A lone tryptophan, set in a β-strand close to a phenylalanine, was the most distinctive residue of the site on the target, a head decoration protein from Lactobacillaceae. The binder was a 118-residue nanobody. Every structure and binding outcome described here was computed, and none was measured.

Target sequence: MIETFGGTTQVLGNVMNKVAFPVQLNDAGITADANGKKIIPAGTPVGGAVDALQDETAVLGKVDDETAQGILEHDVDVTSGQGNGTLIVWGFVNELRIKDVTISDAVKTALKGRVTFIKRNPM

Starting nanobody: QVKLEESGGGLVQAGGSLRLSCAASGRTSSINSMGWFRQTPGKERELVAAIYGSDGATHYADSVKGRFTISRDNAKSTVYLQMNSLKPEDTAVYYCAALDLEEEFIYWGPGTQVTVSS

Computed backbone of the complex, before any changes:
């Protein structure tokens, strides 16, 4: 239960620090873990032949180059071959909160003007 | 605090042009990027154009490339969207947004209506 100050329940949307959209993810390049699960980690850059900002049917996959369209907000289970994720297309991504992914310079260049990568408030 | 005010919206015939302006006021020294989004009823806001940081790199949605141009003044507190060759599909509420690096926060304007008649 969320207690609200002043007696009003406030569910703040996720637009405070980002603009993000639903996206479909494929399993290209994703190997199963010890439990047989294929997980694309949060913070992974993704892209594909179809621009997800222009076509909601786009299916994106892991990339590490200039073809990146955005950054996954959360882990995505793609064990079945595809999964639903959330694509950050404008806002801040804190690299110190990304556990299993290194963001390449090519990705940072591709997302310049949209995603700002920061290293602040170490955890 | 940063306040954003859009202007320049209105009604225009297809093939025509409009120029949107967005003035940022208040504590603007930490604004990193500014951009324009648009929204039609029942759809999510889509990024139209953005201008980045000190080097002025730009990004455009594919649907507006070659028709729209984002620019900013020397003080980097006002951005413009020149919209040429307008189509009925460009009809939307246009929102200015500013990304504040120190606050790690996005400020939004109230929006301005653009209506393109056929």
């Amino acid at each position: 239960m969320i207690e609200t100050f002043g007696g009003t329940t406030q569910v703040l949307g996720n637009v405070m620090n980002k603009v993000a959209f639903p996206v479909q993810l494929n399993d290209a390049g994703i190997t199963a873990d010890a439990n047989g699960k294929k997980i694309i980690p949060a913070g992974t850059p993704v892209g594909g032949a179809v621009d997800a900002l222009q076509d909601e049917t786009a299916v994106l996959g892991k990339v590490d180059d200039e073809t990146a369209q955005g950054i996954l907000e959360h882990d995505v289970d793609v064990t079945s071959g595809q999964g639903n994720g959330t694509l950050i297309v404008w806002g801040f991504v804190n690299e110190l909160r990304i556990k299993d992914v290194t963001i390449s310079d090519a990705v940072k260049t591709a997302l310049k003007g949209r995603v700002t990568f920061i290293k602040r408030n170490p955890m | 605090q940063v306040k954003l005010e859009e202007s320049g919206g209105g009604l225009v015939q297809a093939g025509g042009s409009l120029r949107l302006s967005c003035a940022a006021s208040g504590r603007t020294s930490s604004i990193n990027s500014m951009g324009w989004f648009r929204q039609t009823p029942g759809k999510e806001r889509e990024l139209v154009a953005a201008i980045y940081g000190s080097d002025g790199a730009t990004h455009y949605a594919d649907s507006v490339k070659g028709r729209f141009t984002i620019s900013r003044d020397n003080a980097k507190s006002t951005v413009y969207l020149q919209m040429n060759s307008l189509k009925p599909e460009d009809t939307a509420v246009y929102y200015c947004a500013a990304l504040d690096l120190e606050e790690e926060f996005i400020y939004w304007g109230p929006g301005t209506q653009v209506t393109v008649s056929s």

Residues were numbered sequentially along each chain, not by an antibody scheme. All edits were made in the nanobody, and each candidate was built from and compared with the incumbent, the best design up to that point. The first incumbent was the starting nanobody, which could not be placed reliably on the target.

## Candidate 1: D55E, L101S, I106T

The D55E, L101S and I106T mutant was predicted to bind the target less avidly than the incumbent. The edits lengthened an acidic side chain in CDR2 and made two hydrophobic CDR3 positions polar. Neither design had a dependable pose, so contacts could not explain the difference.

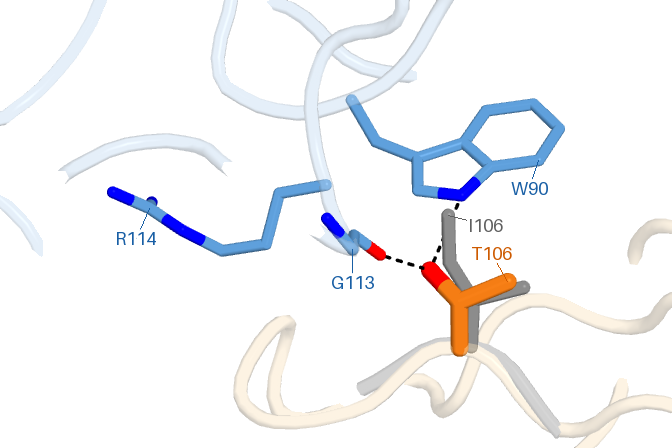
I106T near target W90, G113 and R114, with the old binder laid onto the new pose, the old side chain in gray, the new one in orange and target residues in blue. These views use one predicted model apiece and draw its polar contacts as dashes; the text follows the consensus of the predictions, so the two can differ.

## Candidate 2: S33W, M34I

With S33W and M34I, modelled binding came out weaker than for the incumbent. In CDR1, a small hydroxyl gave way to a bulky indole and a flexible methionine to a branched side chain. The placement stayed too uncertain to interpret, and the starting sequence was kept.

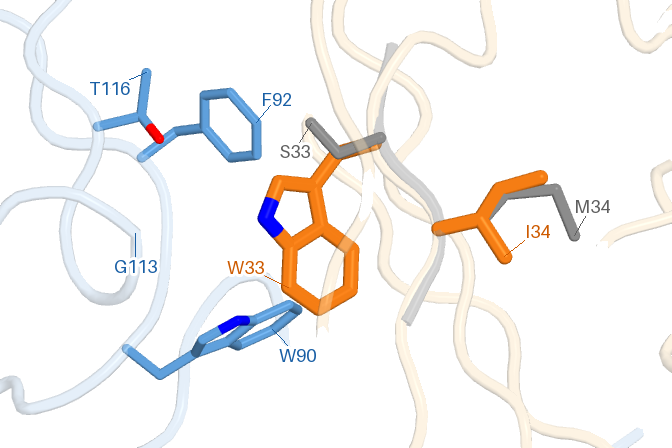
S33W and M34I near target W90, F92, G113 and T116, with the old binder laid onto the new pose.

## Candidate 3: H59W, I106S

The model suggested that H59W and I106S left affinity far higher than before, and both were carried forward. The nanobody now adopted a well-defined pose. Its W59, in CDR2, lay against target R114, while its S106, in CDR3, formed a hydrogen bond with target W90.

An indole offers a broad, electron-rich face that suits an arginine, and serine supplies a hydrogen-bonding group in very little space. Either could have helped settle the complex, but their contributions could not be separated.

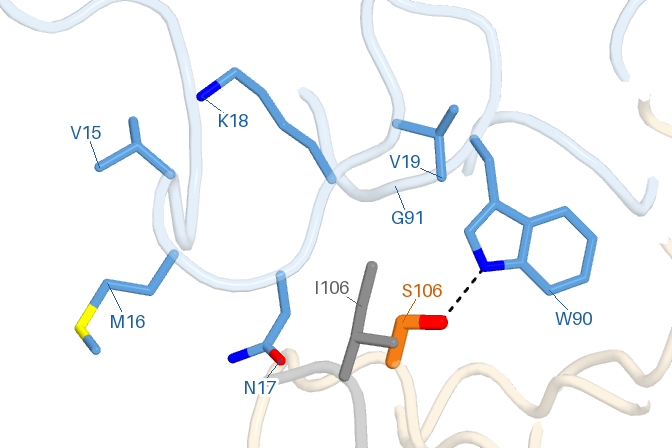
I106S with target V15 through V19, W90 and G91.

## Candidate 4: Y52H, L101I, F105L

The predicted effect of Y52H, L101I and F105L was to strengthen binding, and this candidate became the incumbent. In CDR3, L101 had touched only target F92, whereas I101 also reached target T116 and I118. Binder F105 had grazed target N17 and F92, while the smaller L105 sat against target V15 and N17. In CDR2, H52 kept the tyrosine's contacts with target K112 and G113. A closer fit of the aliphatic CDR3 side chains was a plausible cause, although no edit was tested alone.

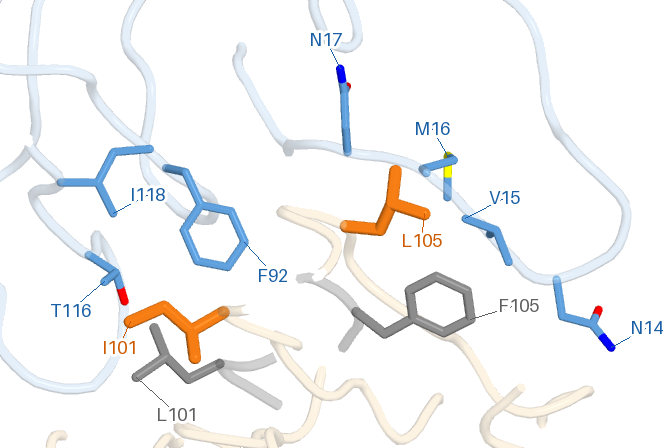
L101I and F105L with target V15, N17, F92, T116 and I118.

## Candidate 5: D100W, S106Y

After D100W and S106Y, computed binding was sharply reduced, and the edits were discarded. In CDR3, W100 only brushed target F92, as the aspartate had. Y106 kept the main-chain hydrogen bond to target M16, spread over target M16 through V19 and W90, and bonded to the backbone of target K18. However, it lacked the serine's hydrogen bond to target W90.

The pose also shifted, parting binder S33 from target G113 and costing binder W108 its packing and backbone bond with target N14. The larger rings may have gained local contact at the expense of the wider fit.

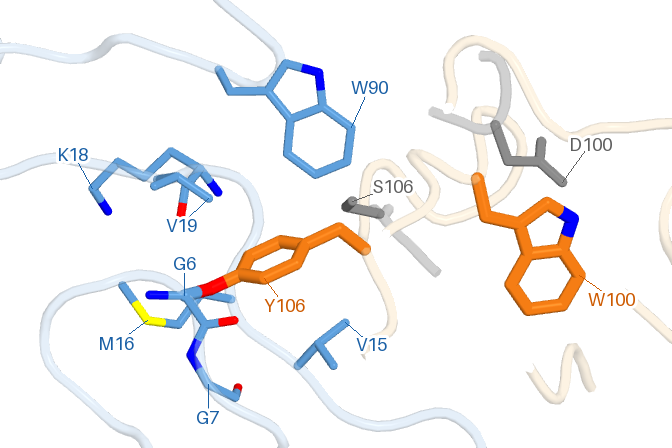
S106Y and D100W with target V15, M16, K18, V19 and W90.

## Candidate 6: D55N, I101L, Y107F

D55N, I101L and Y107F were expected to make the nanobody a looser binder than the incumbent, and were not kept. Neutralizing D55 in CDR2 reduced a salt bridge with target K112 to a glancing contact. Restoring leucine at CDR3 position 101 preserved packing against target F92 but gave up target T116 and I118. Binder F107 met target V15 as the tyrosine had, so the lost charge pair and packing seemed the likelier causes.

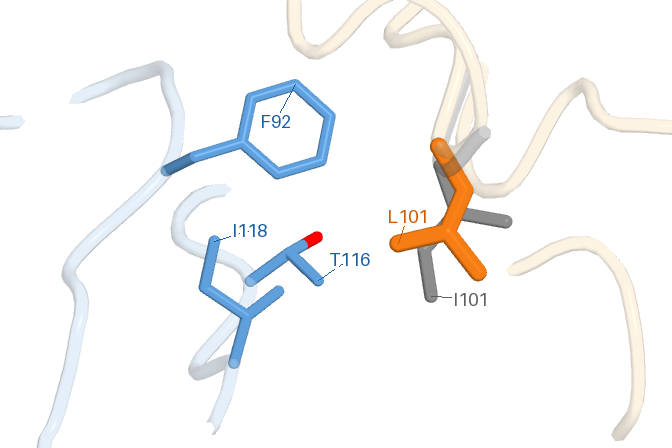
I101L with target F92, T116 and I118.

## Candidate 7: M34V, D100L, I101D

The M34V, D100L and I101D mutant was predicted to bind far less avidly than the incumbent. Binder positions 34 and 100 remained marginal to target W90 and F92, respectively. D101 only skimmed target F92, T116 and R120 where isoleucine had packed closely, and binder W108 lost contact with target V15. A carboxylate is costly to strip of water and probably made a poor partner for this largely nonpolar patch.

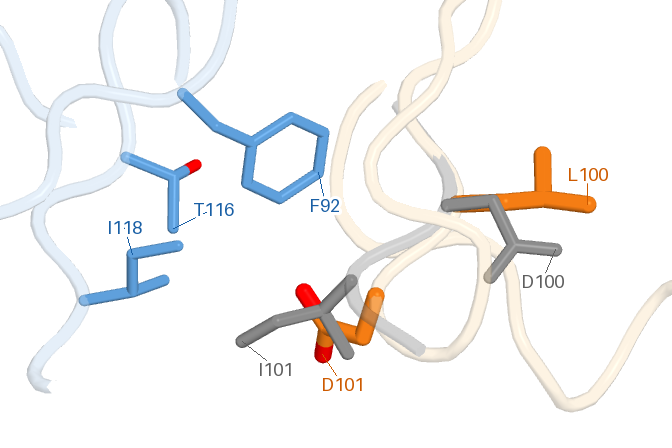
I101D and D100L with target F92, T116 and I118.

## Candidate 8: E102D

With E102D, modelled binding came out about equal to that of the incumbent, which was retained. The CDR3 glutamate had scarcely reached target R120, and the shorter aspartate made no persistent contact. Packing between binder W108 and target V15 also disappeared, suggesting that neither interaction contributed much.

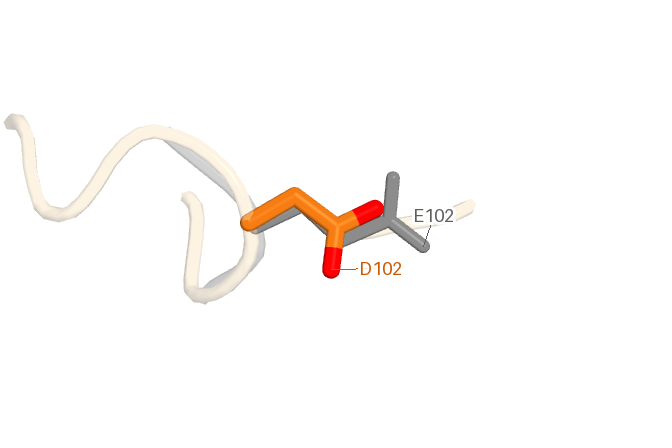
E102D, with no target residue near enough to be drawn.

## Candidate 9: A57V, W59L, E104L

The model suggested that A57V, W59L and E104L left affinity far lower than before. In the incumbent's CDR2, A57 rested against target K112 and W59 against target R114. Its CDR3 residue E104 lay along target F92 and I118 and formed a salt bridge with target R120. The candidate had no reliable pose. Loss of the indole, loss of the charge or crowding by valine could each have contributed.

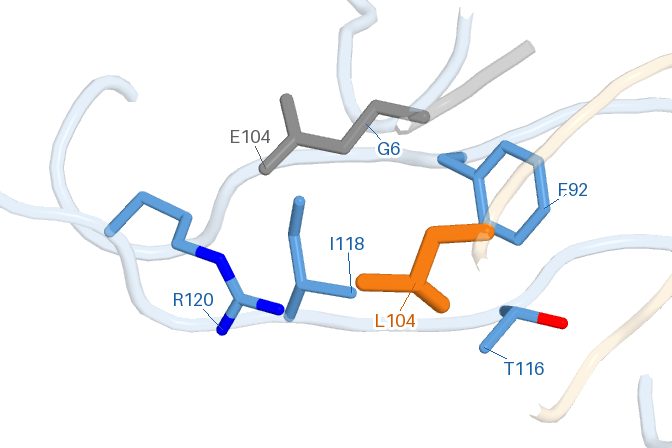
E104L with target F92, T116, I118 and R120.

## Candidate 10: G53L

The computed effect of G53L was to strengthen binding, and the edit joined the incumbent. Neither glycine nor leucine at this CDR2 position touched the target consistently. Binder S33 lost a hydrogen bond to the backbone of target G113, and binder H52 lost its packing on the same residue, so the contacts did not explain the gain. Replacing a flexible glycine may have restrained the loop in a useful shape.

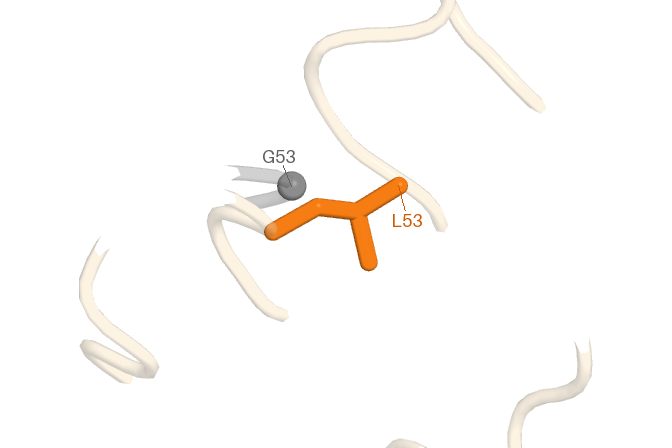
G53L, with no target residue close enough to appear.

## Candidate 11: D55T, L99I

Following D55T and L99I, predicted binding was greatly reduced, and the incumbent stood. Binder D55 had paired with target K112, and L99 in CDR3 had covered target W90, G91 and F92. The candidate could not be placed with confidence. Threonine cannot form the salt bridge, and isoleucine branches nearer the backbone than leucine, which may have spoiled the fit against the aromatic strand.

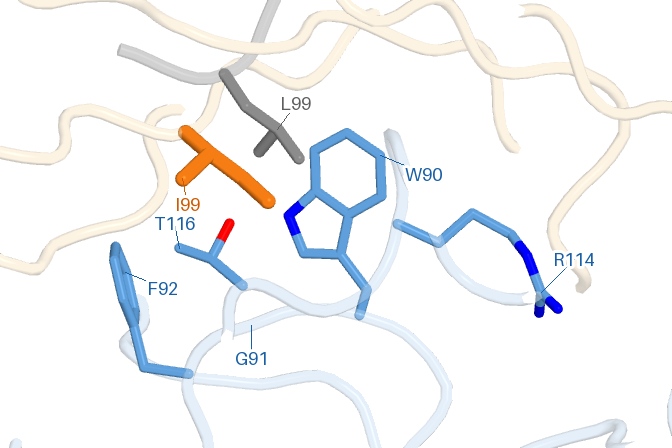
L99I with target W90, G91, F92, R114 and T116.

## Candidate 12: N32Y, D100L, L105F

N32Y, D100L and L105F were expected to make the nanobody a much looser binder than the incumbent. Before the edits, N32 in CDR1 hydrogen-bonded to target T116, while in CDR3 D100 grazed target F92 and L105 leaned on target N17. Afterwards no dependable pose emerged. The new aromatic rings may have been too large for these positions.

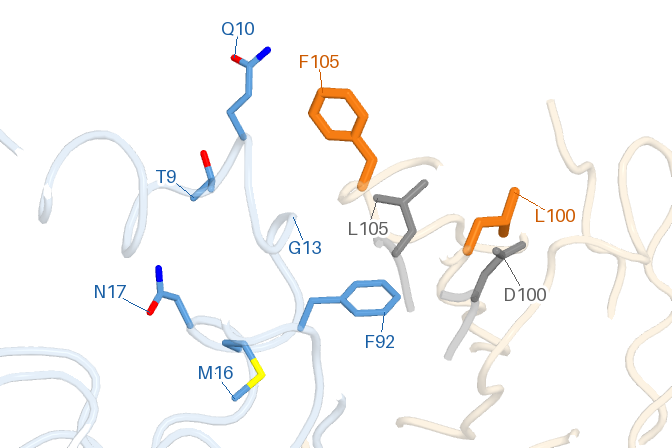
L105F and D100L with target M16, N17 and F92.

## Candidate 13: W59F, L99A, I101G

The W59F, L99A and I101G mutant was predicted to bind much less avidly than the incumbent. Each edit shrank a packing side chain. Binder W59 had contacted target L53 and R114, while L99 and I101 together had covered target W90 through F92, T116 and I118. The pose became uncertain, plausibly because so much nonpolar surface was removed at once.

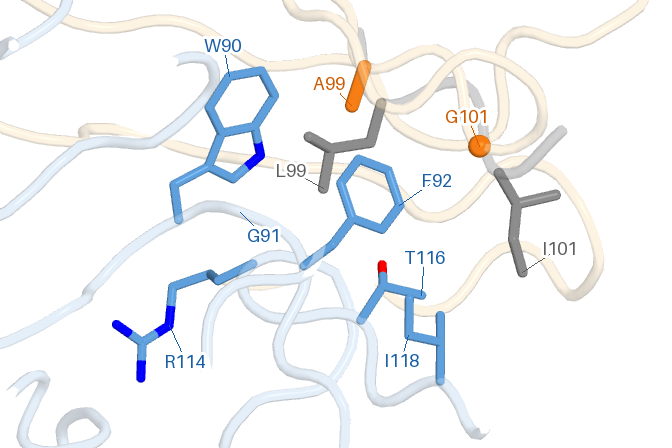
L99A and I101G with target W90, G91, F92, T116 and I118.

## Candidate 14: L99E, L105M, S106T

With L99E, L105M and S106T, all in CDR3, computed binding came out far weaker than for the incumbent. E99 still lay against target W90 and F92, and added hydrogen bonds to target T116 and the target G91 backbone. M105 only brushed target N17 and F92. T106 bonded to and packed against target W90 but lost the main-chain bond to target M16. Elsewhere, binder H52 regained target G113. The added contacts apparently did not offset some combination of a charge beside aromatic rings, looser packing and the missing backbone bond.

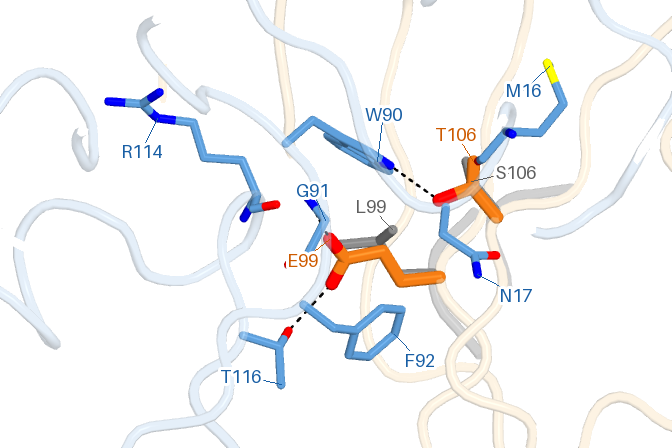
L99E and S106T with target M16, W90, G91, F92 and T116.

## Candidate 15: S33H, E104Q, S106G

The model suggested that S33H, E104Q and S106G left affinity much lower than before. In CDR1, H33 stayed against target G113 and gained a hydrogen bond to target T116. In CDR3, Q104 kept its packing on target F92 and I118 but lost target R120, including the salt bridge. G106 retained the backbone bond to target M16 but had no hydroxyl to offer target W90. These polar losses probably outweighed the new bond.

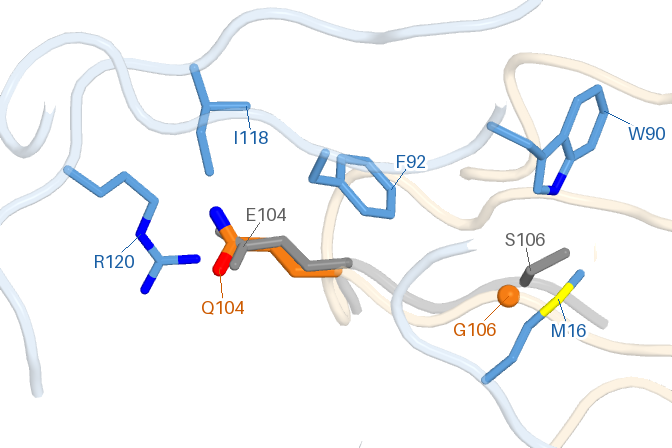
E104Q and S106G with target M16, W90, F92, I118 and R120.

## Candidate 16: A50F, A57Y, D100Y

The predicted effect of A50F, A57Y and D100Y was to weaken binding severely. In CDR2, A50 had lightly touched target W90, G113 and R114, and A57 had rested on target K112. In CDR3, D100 had only skimmed target F92. With aromatic rings at all three positions, no credible pose was found, perhaps because the alanines had allowed a close approach that larger residues blocked.

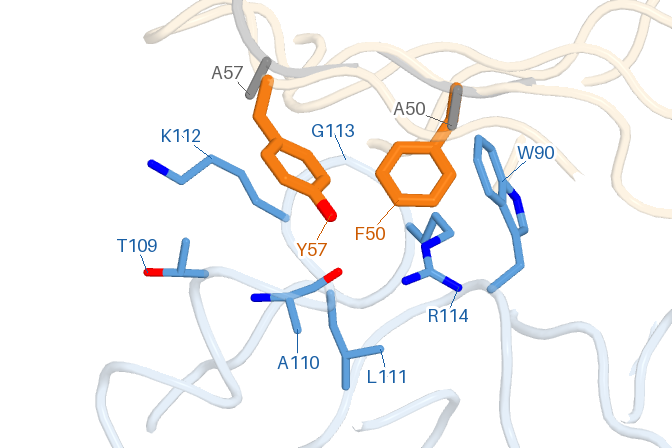
A50F and A57Y near target W90, K112, G113 and R114, with the candidate laid onto the earlier design's pose.

## Candidate 17: D55Y, A97V, S106Y

After D55Y, A97V and S106Y, modelled binding was steeply reduced. The edits removed the acidic partner of target K112 and enlarged two small CDR3 residues that had met target W90, A97 by packing and S106 by a hydrogen bond. The candidate lacked a trustworthy pose. Crowding around the tryptophan would be consistent with the earlier candidate carrying S106Y, though that edit was isolated in neither.

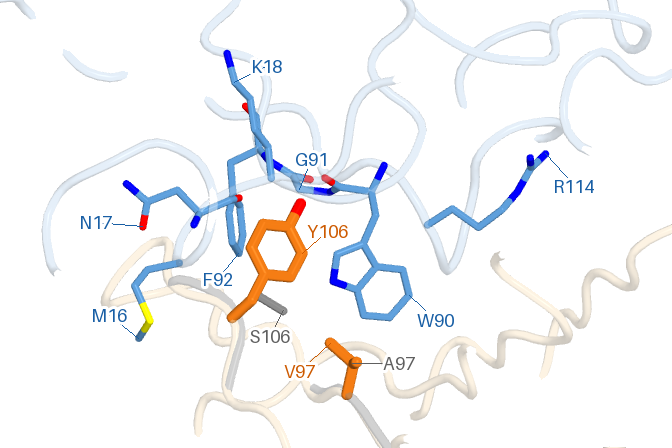
S106Y and A97V near target M16, K18, W90 and F92, with the candidate laid onto the earlier design's pose.

## Candidate 18: A50R

A50R was expected to make the nanobody a far looser binder than the incumbent. The CDR2 alanine had made only faint contact with target W90, G113 and R114, yet this edit alone left the complex without a reliable pose. Arginine probably lacked room there, and may also have been repelled by target K112 and R114. A light contact evidently did not mark a position as free to change.

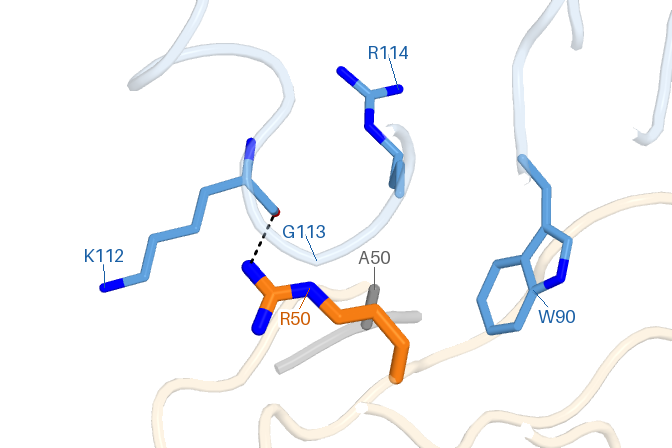
A50R with target W90, K112, G113 and R114.

## Final design and target preferences

Candidate 10 was the best design overall and was predicted to bind far more strongly than the starting nanobody. It carried Y52H, G53L, H59W, L101I, F105L and I106S.

Final sequence: QVKLEESGGGLVQAGGSLRLSCAASGRTSSINSMGWFRQTPGKERELVAAIHLSDGATWYADSVKGRFTISRDNAKSTVYLQMNSLKPEDTAVYYCAALDIEEELSYWGPGTQVTVSS

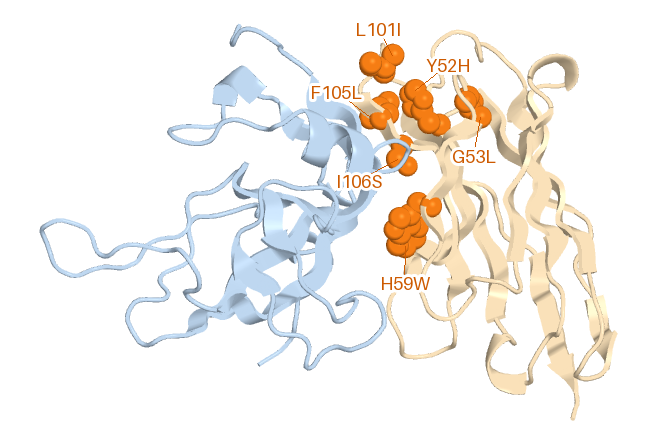
The whole final complex, with the target in pale blue, the binder in pale orange and side chains that differ from the start as orange spheres.

The final interface was modelled with confidence and centered on target W90 and F92. Framework residues took part as well: binder F37 and L47 met target W90, F37 and W108 met target V19, and E46 and S63 hydrogen-bonded to target Q54. Binder D62 lay near the like-charged target D51, a possible repulsion that went untested.

Because most edits came in groups, preferences at single positions were largely inferred. In CDR3, the predictions favored closely fitting aliphatic side chains: alanine at 97 against target W90, leucine at 99 across target W90 through F92, isoleucine at 101 against target F92, T116 and I118, and leucine at 105 beside target N17. At 106 they favored serine, which bonded to both target W90 and the target M16 backbone.

Around this core, they favored tryptophan at binder position 59 against target L53 and R114, and acids at 55 and 104 to pair with target K112 and R120. Small polar residues at binder positions 32 and 33 suited target T116 and G113, and leucine was preferred to glycine at binder position 53 despite making no steady contact. The predictions went against candidates that removed either salt bridge, shrank or charged binder positions 99 and 101, or added bulk at binder positions 50, 57, 97 and 106.